Redesigning a minibinder against an AraC-type domain

The target is an AraC-type arabinose-binding/dimerisation domain-containing protein from Thermoactinomycetaceae.

Target sequence: MTVVEIKQEITGEKGISRTQVLDFDQGVVVNLQVKAGKKIPRHHANCHVLVYVVSGEVWFGVSEQRFHLKTGSLLHMNPFEEHDIEAIQDSSLLVIKTGSQTGCNIRA

Starting binder: QSMREWYEENRDRLAGLSDATLRALGRRYDAAAQNRIESGAAPDDDPTPWRDEQWADVFFGELNRRR

The predicted pose of the binder on its target:
Amino acid sequence: MTVVEIKQEITGEKGISRTQVLDFDQGVVVNLQVKAGKKIPRHHANCHVLVYVVSGEVWFGVSEQRFHLKTGSLLHMNPFEEHDIEAIQDSSLLVIKTGSQTGCNIRA
Amino acid sequence: QSMREWYEENRDRLAGLSDATLRALGRRYDAAAQNRIESGAAPDDDPTPWRDEQWADVFFGELNRRR
């Protein structure tokens, strides 16, 4: 059992900051901080991904859709769903990557 | 080639890697992703660090499966 505290303040100077906050046998939890106007280009993960907006506001693109996420929003993505992010405001995201095993759960 | 297709075609190769090799590859790809993000050198449309993170997840994930 582990407790971690997620900082809500954005402190990075380079526009994007990535910190692994938890690692366990079924997944990993990352805090991703994105300065207003910065983008993370289209990519995917091999596992299920949950994205929780700790603070801020982003456009979150998944496949052919775009979602307006803000503080308190939670989004789930299946493996291999292409996605991208554009920060409207300085944003802190909690990215939880998990699956049935090793981060690679391929179900057609 | 999609990542799903790559994984299906290369599962035996991945399963054949030693724990030490998996750990080393995972650490290498994770460090590459982290360094690129922190340096700010990649353009906003460069997917490289996020693809490196994906590869790290593949190698660390296989290692975790063996637990």

Every structure and outcome here comes from prediction, and none from measurement.

The first step makes the swaps A33W and R65N in the starting binder, our initial reference. The pair seems, in prediction, very unfavorable to binding and is dropped. Binder A33, on helix 2, only grazes target R18, and binder R65, on helix 3, has no lasting partner. The variant cannot be placed reliably on the target. Tryptophan may crowd the space beside R18, but its effect is not isolated.

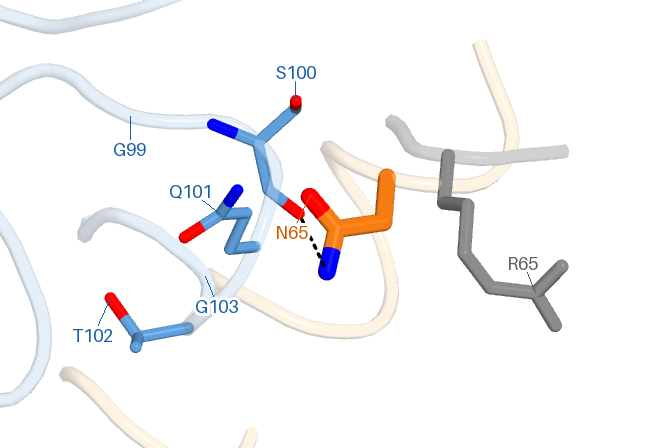
R65N near target G99 to G103, with the old side chain gray, the new one orange and target residues blue. Here and below, any dashes link polar atoms that lie close in one sampled model; the text counts only contacts that most of the models share.

Next come D30N, Q34N, G61A and N64D. The computed outcome is a large loss of engagement, so the reference stays. On helix 2, binder D30 forms a salt bridge with target R18, and Q34 hydrogen-bonds to that arginine's backbone and side chain. Binder G61 and N64 sit lightly against target T102. No dependable complex emerges, though an acid at binder 64 could plausibly be repelled by nearby target D23 and D25.

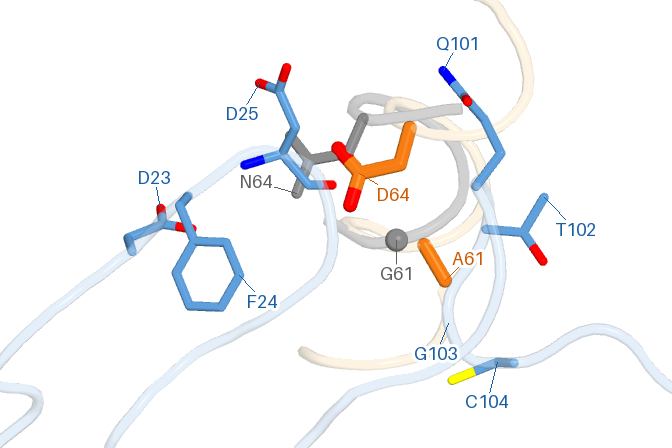
N64D and G61A beside target D23 to D25 and Q101 to C104.

With E8Q and Q54S, the binder is predicted to bind more strongly, and this becomes the reference. Binder position 8 stays out of contact. Binder Q54, on helix 3, hydrogen-bonds to target H44 and N46, whereas serine keeps just the bond to the H44 backbone. Meanwhile binder E38 gains a salt bridge to target K14, and binder E53 settles against target R18. The benefit may come from these adjustments elsewhere.

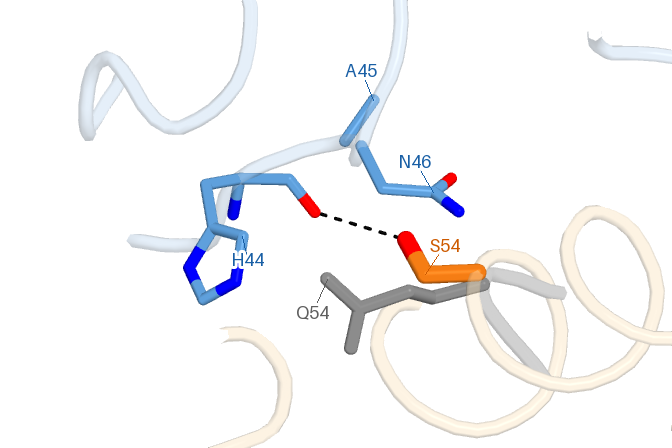
Q54S beside target H44, A45 and N46.

If I had to sum up R27A with V58L in a word, the prediction would be neutral, and neither is kept. Binder position 27 has no regular partner before or after, and leucine at 58 skims target N46 just as valine does. The salt bridge from binder E38 to target K14 disappears at no evident cost, suggesting that it is dispensable.

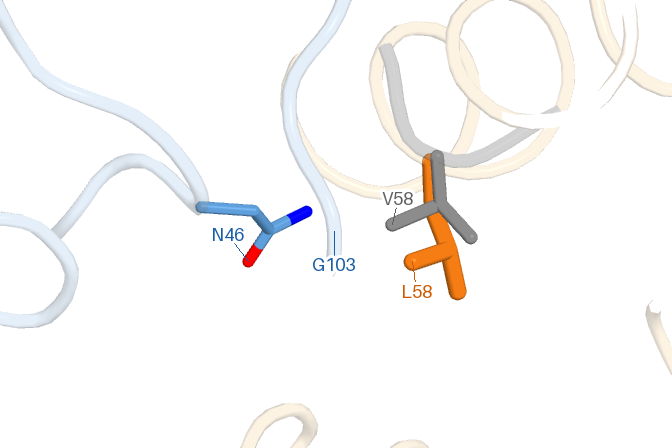
V58L near target N46 and G103.

As long as M3P, R27K, Q34N and A42L are included together, the binder is expected to underperform the reference, so they are set aside. Proline loosens the packing of binder position 3 against target N46. The shorter asparagine at 34 still bonds to target R18 but misses its backbone. Binder K27 has no stable contact, and L42 only brushes target I16 and K38. Binder E38 also lets go of target S17, so a looser hold on that strand may be responsible.

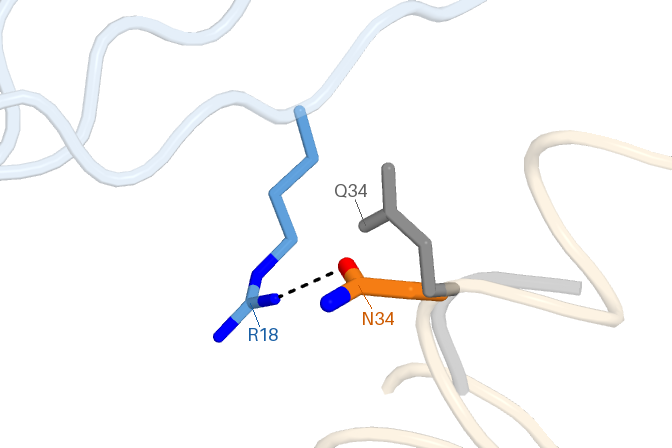
Q34N beside target R18.

If the binder takes on A33G and E38S, its modelled engagement is severely impaired, and the reference stands. Binder E38 ties helix 2 to target K14, S17 and the backbone of R18. Serine is probably too short to do this, and glycine at 33 may weaken the helix. Both ideas are inferences, since the variant finds no convincing position on the target.

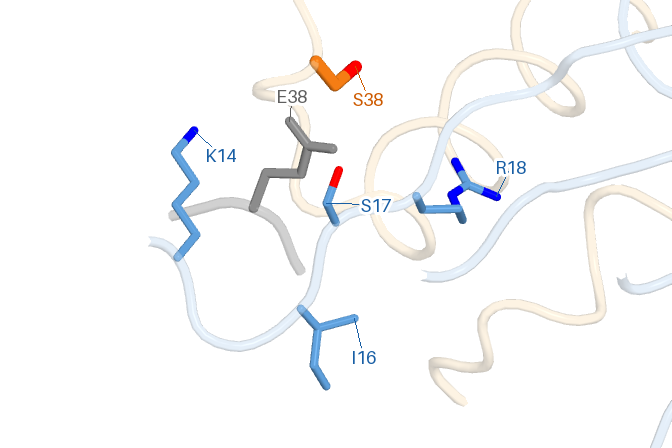
E38S laid onto the reference pose, with target K14, I16, S17 and R18.

W50Q and S54D, placed in the reference, are predicted to be strongly unfavorable and are discarded. Binder W50, on helix 3, lies against target I16, L32, I40, P41 and H43, a largely nonpolar patch that suits a broad indole ring. Glutamine should cover it poorly. Aspartate also replaces the serine that bonds to the target H44 backbone, and the modelled complex is too uncertain to show what either newcomer does.

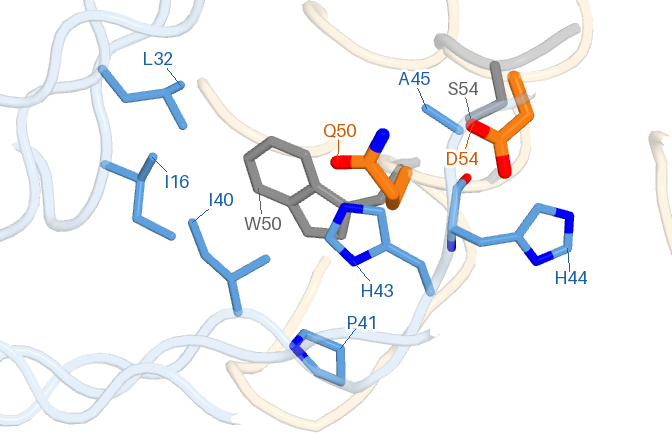
W50Q and S54D laid onto the reference pose, among target I16, L32, I40, P41, H43 and H44.

For Q34D with E38Q, the computed outcome is a loss, and neither goes forward. Binder D34 makes a salt bridge to target R18 but gives up glutamine's bond to its backbone. Binder Q38 keeps its own bond to that backbone while losing target K14 and S17, and the binder shifts. A new charge pair apparently does not make up for the wider polar network.

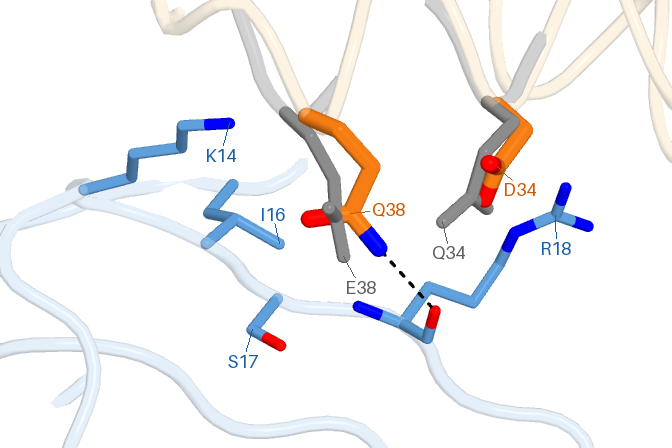
E38Q and Q34D facing target K14, I16, S17 and R18.

The R4E and L63D variant seems, by prediction, to bind far less strongly than the reference, which is retained. Binder R4, on helix 1, rests on target F80, while binder L63 has no persistent contact. The variant's placement is unreliable. It may lose the arginine's packing on the aromatic ring, or aspartate, a poor helix former, may unsettle helix 3.

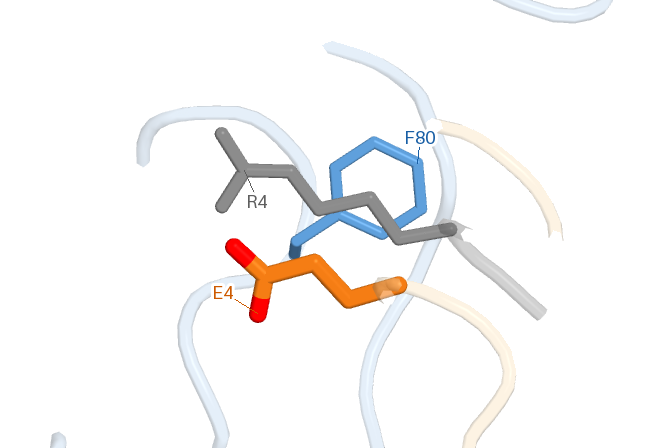
R4E beside target F80.

The next step combines M3P, A42L, E53L and S54E. In a word, the prediction is better, and all four enter the reference. Leucine at binder 53 gives up salt bridges to target R18 and K97 but still lies against R18. Glutamate at 54 packs against target H44 and bonds to its side chain and backbone, despite the like charge of target E82 nearby. Binder P3 has no regular contact.

The binder also shifts, with its loop engaging the target more closely: the L42 backbone bonds to target K38, and binder D44 to the backbone of target K39. Binder D57 adds a bond to target N46. These gains may outweigh the losses, which include binder W50's contact with target L32, but no single swap can take the credit.

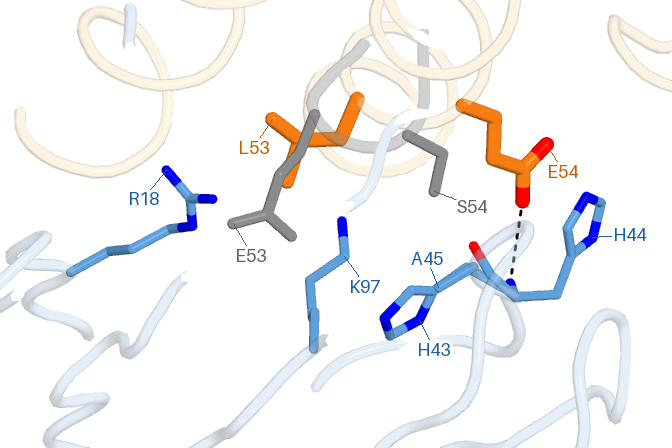
S54E and E53L with target R18, H43, H44, A45 and K97.

With R27N, D44M, F60I and L63A included, the binder is expected to fall short of the reference, and the set is dropped. Methionine cannot reproduce binder D44's salt bridge to target K38 or its bond to the K39 backbone, and the neighboring L42 bond goes too. Binder F60 and L63 both lean on target I106, whereas I60 moves to target N105 and A63 loses contact. Binder 27 remains marginal. Either the loop or the nonpolar packing could explain the decline.

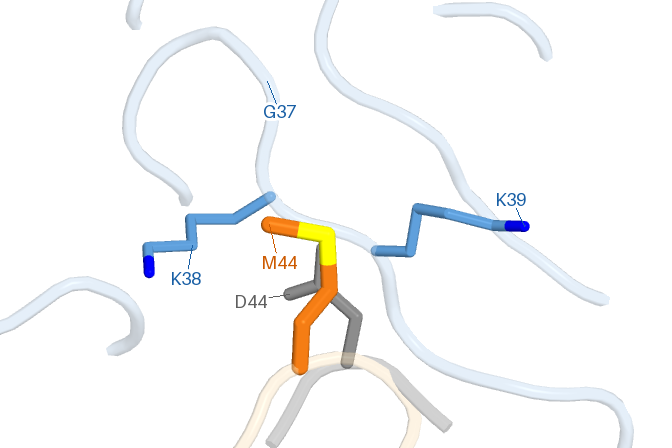
D44M beside target G37, K38 and K39.

If the binder takes on Q34T, E38R, E54D and R65F, predicted engagement is badly impaired, and none is kept. No trustworthy complex results. Binder Q34 and E38 hold the target R18 backbone in the reference, and arginine at 38 would bring positive charge toward target K14. Aspartate at binder 54 may put its carboxylate in the wrong place for target H44. Binder R65 has only glancing contacts to lose.

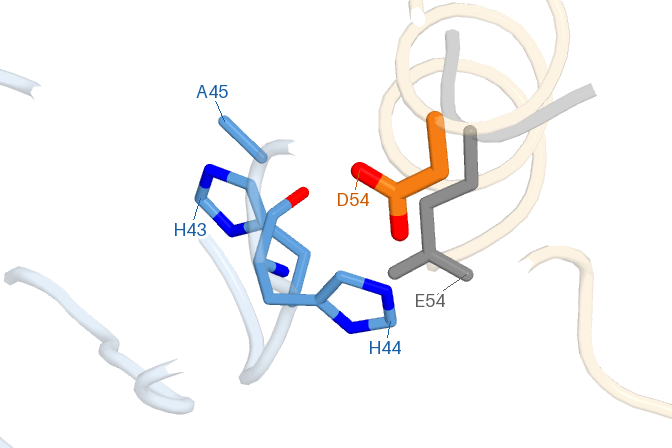
E54D beside target H43, H44 and A45.

D30F, Q34N, L53E and N64D together seem highly unfavorable to modelled binding, so the reference holds. Locally, much looks reasonable: binder F30 reaches target I106, binder E53 regains salt bridges to target R18 and K97, and binder 64 trades target I106 for G103. But binder N34 misses the R18 backbone, and the loop loses its hydrogen bonds to target K38 and K39. Those losses may matter more than the restored charge pairs.

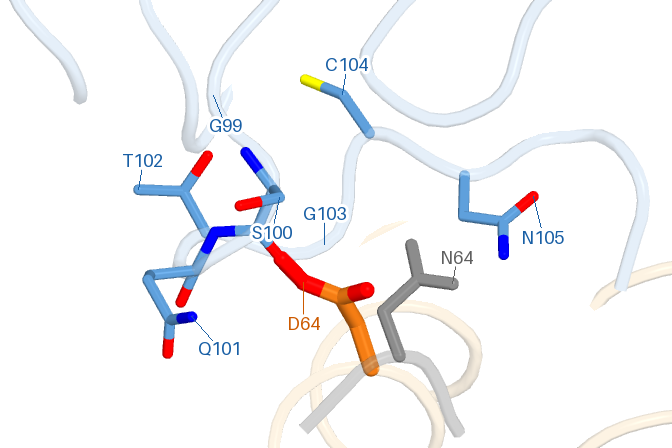
N64D along target G99 to N105.

The computed outcome of L53S with D57N is a large loss, and both are left behind. Serine at binder 53 scarcely reaches target R18, against which leucine packs. Asparagine at 57 stays on target N46 but loses aspartate's bond to that residue's backbone and its salt bridge to target K97. Binder E38, L42 and D44 lose contacts too, suggesting that this part of helix 3 helps seat the rest.

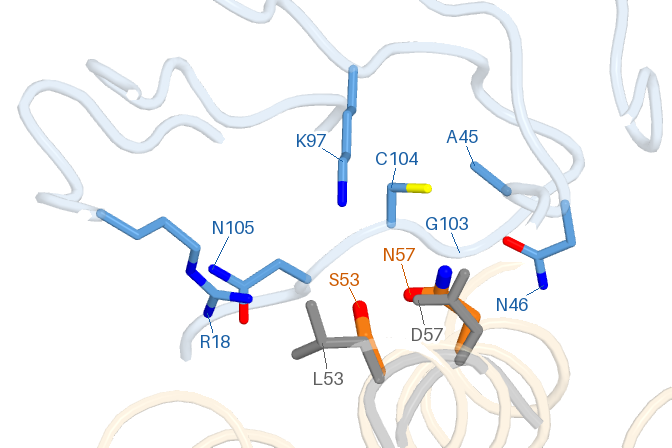
D57N and L53S with target R18, A45, N46, K97 and G103 to N105.

The L25E and A41P variant is predicted to bind more strongly and becomes the reference. Neither binder position, 25 on helix 2 or 41 in the loop, has a lasting target contact before or after. Binder F60 moves from target I106 to N105, which hardly explains the gain. Proline may stiffen the loop, but that is conjecture.

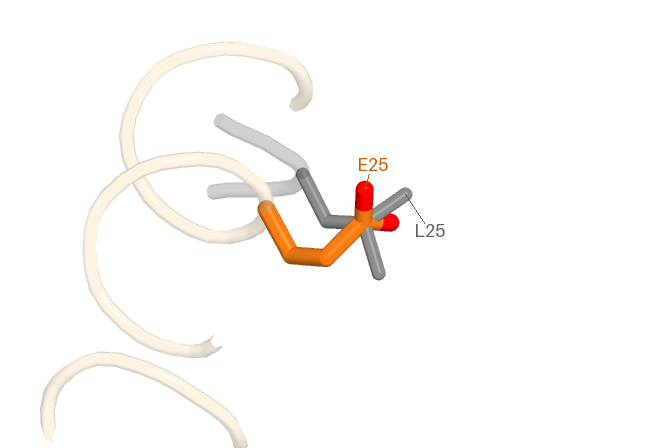
L25E, with no target residue close enough to draw.

For R27K with Q34N, the one-word prediction is neutral, and the reference is unchanged. Lysine loses binder R27's packing and hydrogen bond with target A108, and asparagine again keeps only the side-chain bond to target R18. Binder F60 returns to target I106. Since Q34N is tolerated here, it cannot simply be blamed for the earlier losses that included it.

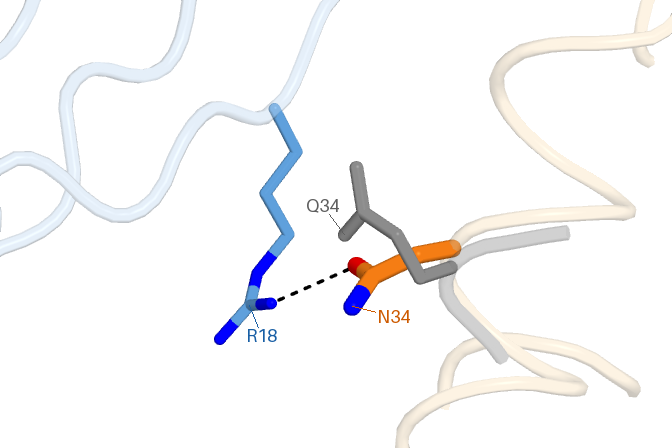
Q34N next to target R18.

With L14V and R27K included, the binder is expected to outbind the reference, and both are kept. Binder 14, on helix 1, stays off the target, and K27 only grazes target A108. The gains lie elsewhere: binder P3 now nestles against target H44, F80 and E82, and binder E54 no longer sits close to the like charge of E82. Valine may alter how helix 1 sits, though it is never tested alone.

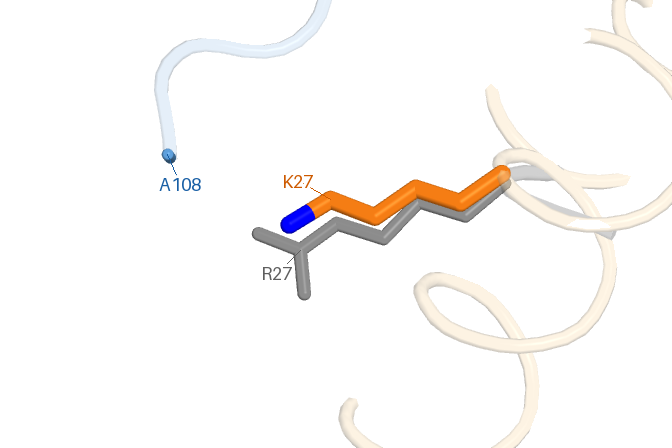
R27K beside target A108.

This last design is the best overall and is predicted to bind far better than the start. It carries M3P, E8Q, L14V, L25E, R27K, A41P, A42L, E53L and Q54E.

Final binder: QSPREWYQENRDRVAGLSDATLRAEGKRYDAAAQNRIESGPLPDDDPTPWRDLEWADVFFGELNRRR

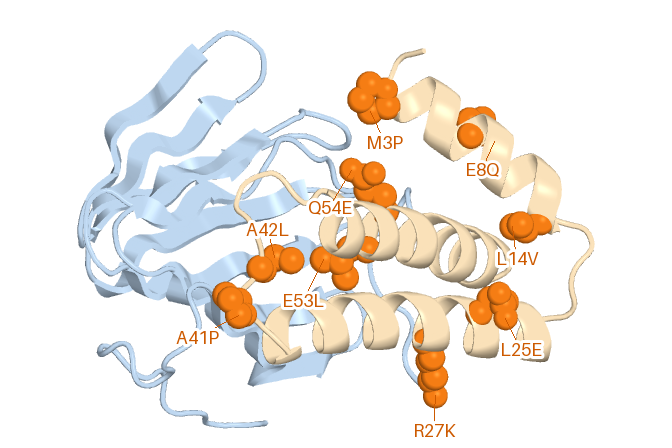
The final complex, with the target pale blue, the binder pale orange and side chains that differ from the start as orange spheres.

The predictions favor a nonpolar center surrounded by hydrogen bonds, many of them to the target's backbone. On the binder, that means a large aromatic at 50 over target I16, I40, P41 and H43, and aliphatic residues at 37 and 53 against target R18. Binder Q34 and E38 reach the R18 backbone, although asparagine at 34 can be tolerated. Acids suit three other binder positions: D44 for target K38 and K39, E54 for target H44, and D57 for target N46 and K97. At the edges, binder P3, R4 and Y7 cover target F80, while binder F60 and L63 cover target I106.

The predictions disfavor designs that replace binder E38 or W50, remove the charge at 44 or 57, or put aspartate at 54 or 64, though each of these changes comes with other swaps. Extra salt bridges to target R18 are no sure gain. The favored designs keep the packing and the backbone hydrogen bonds, even at the cost of a charge pair.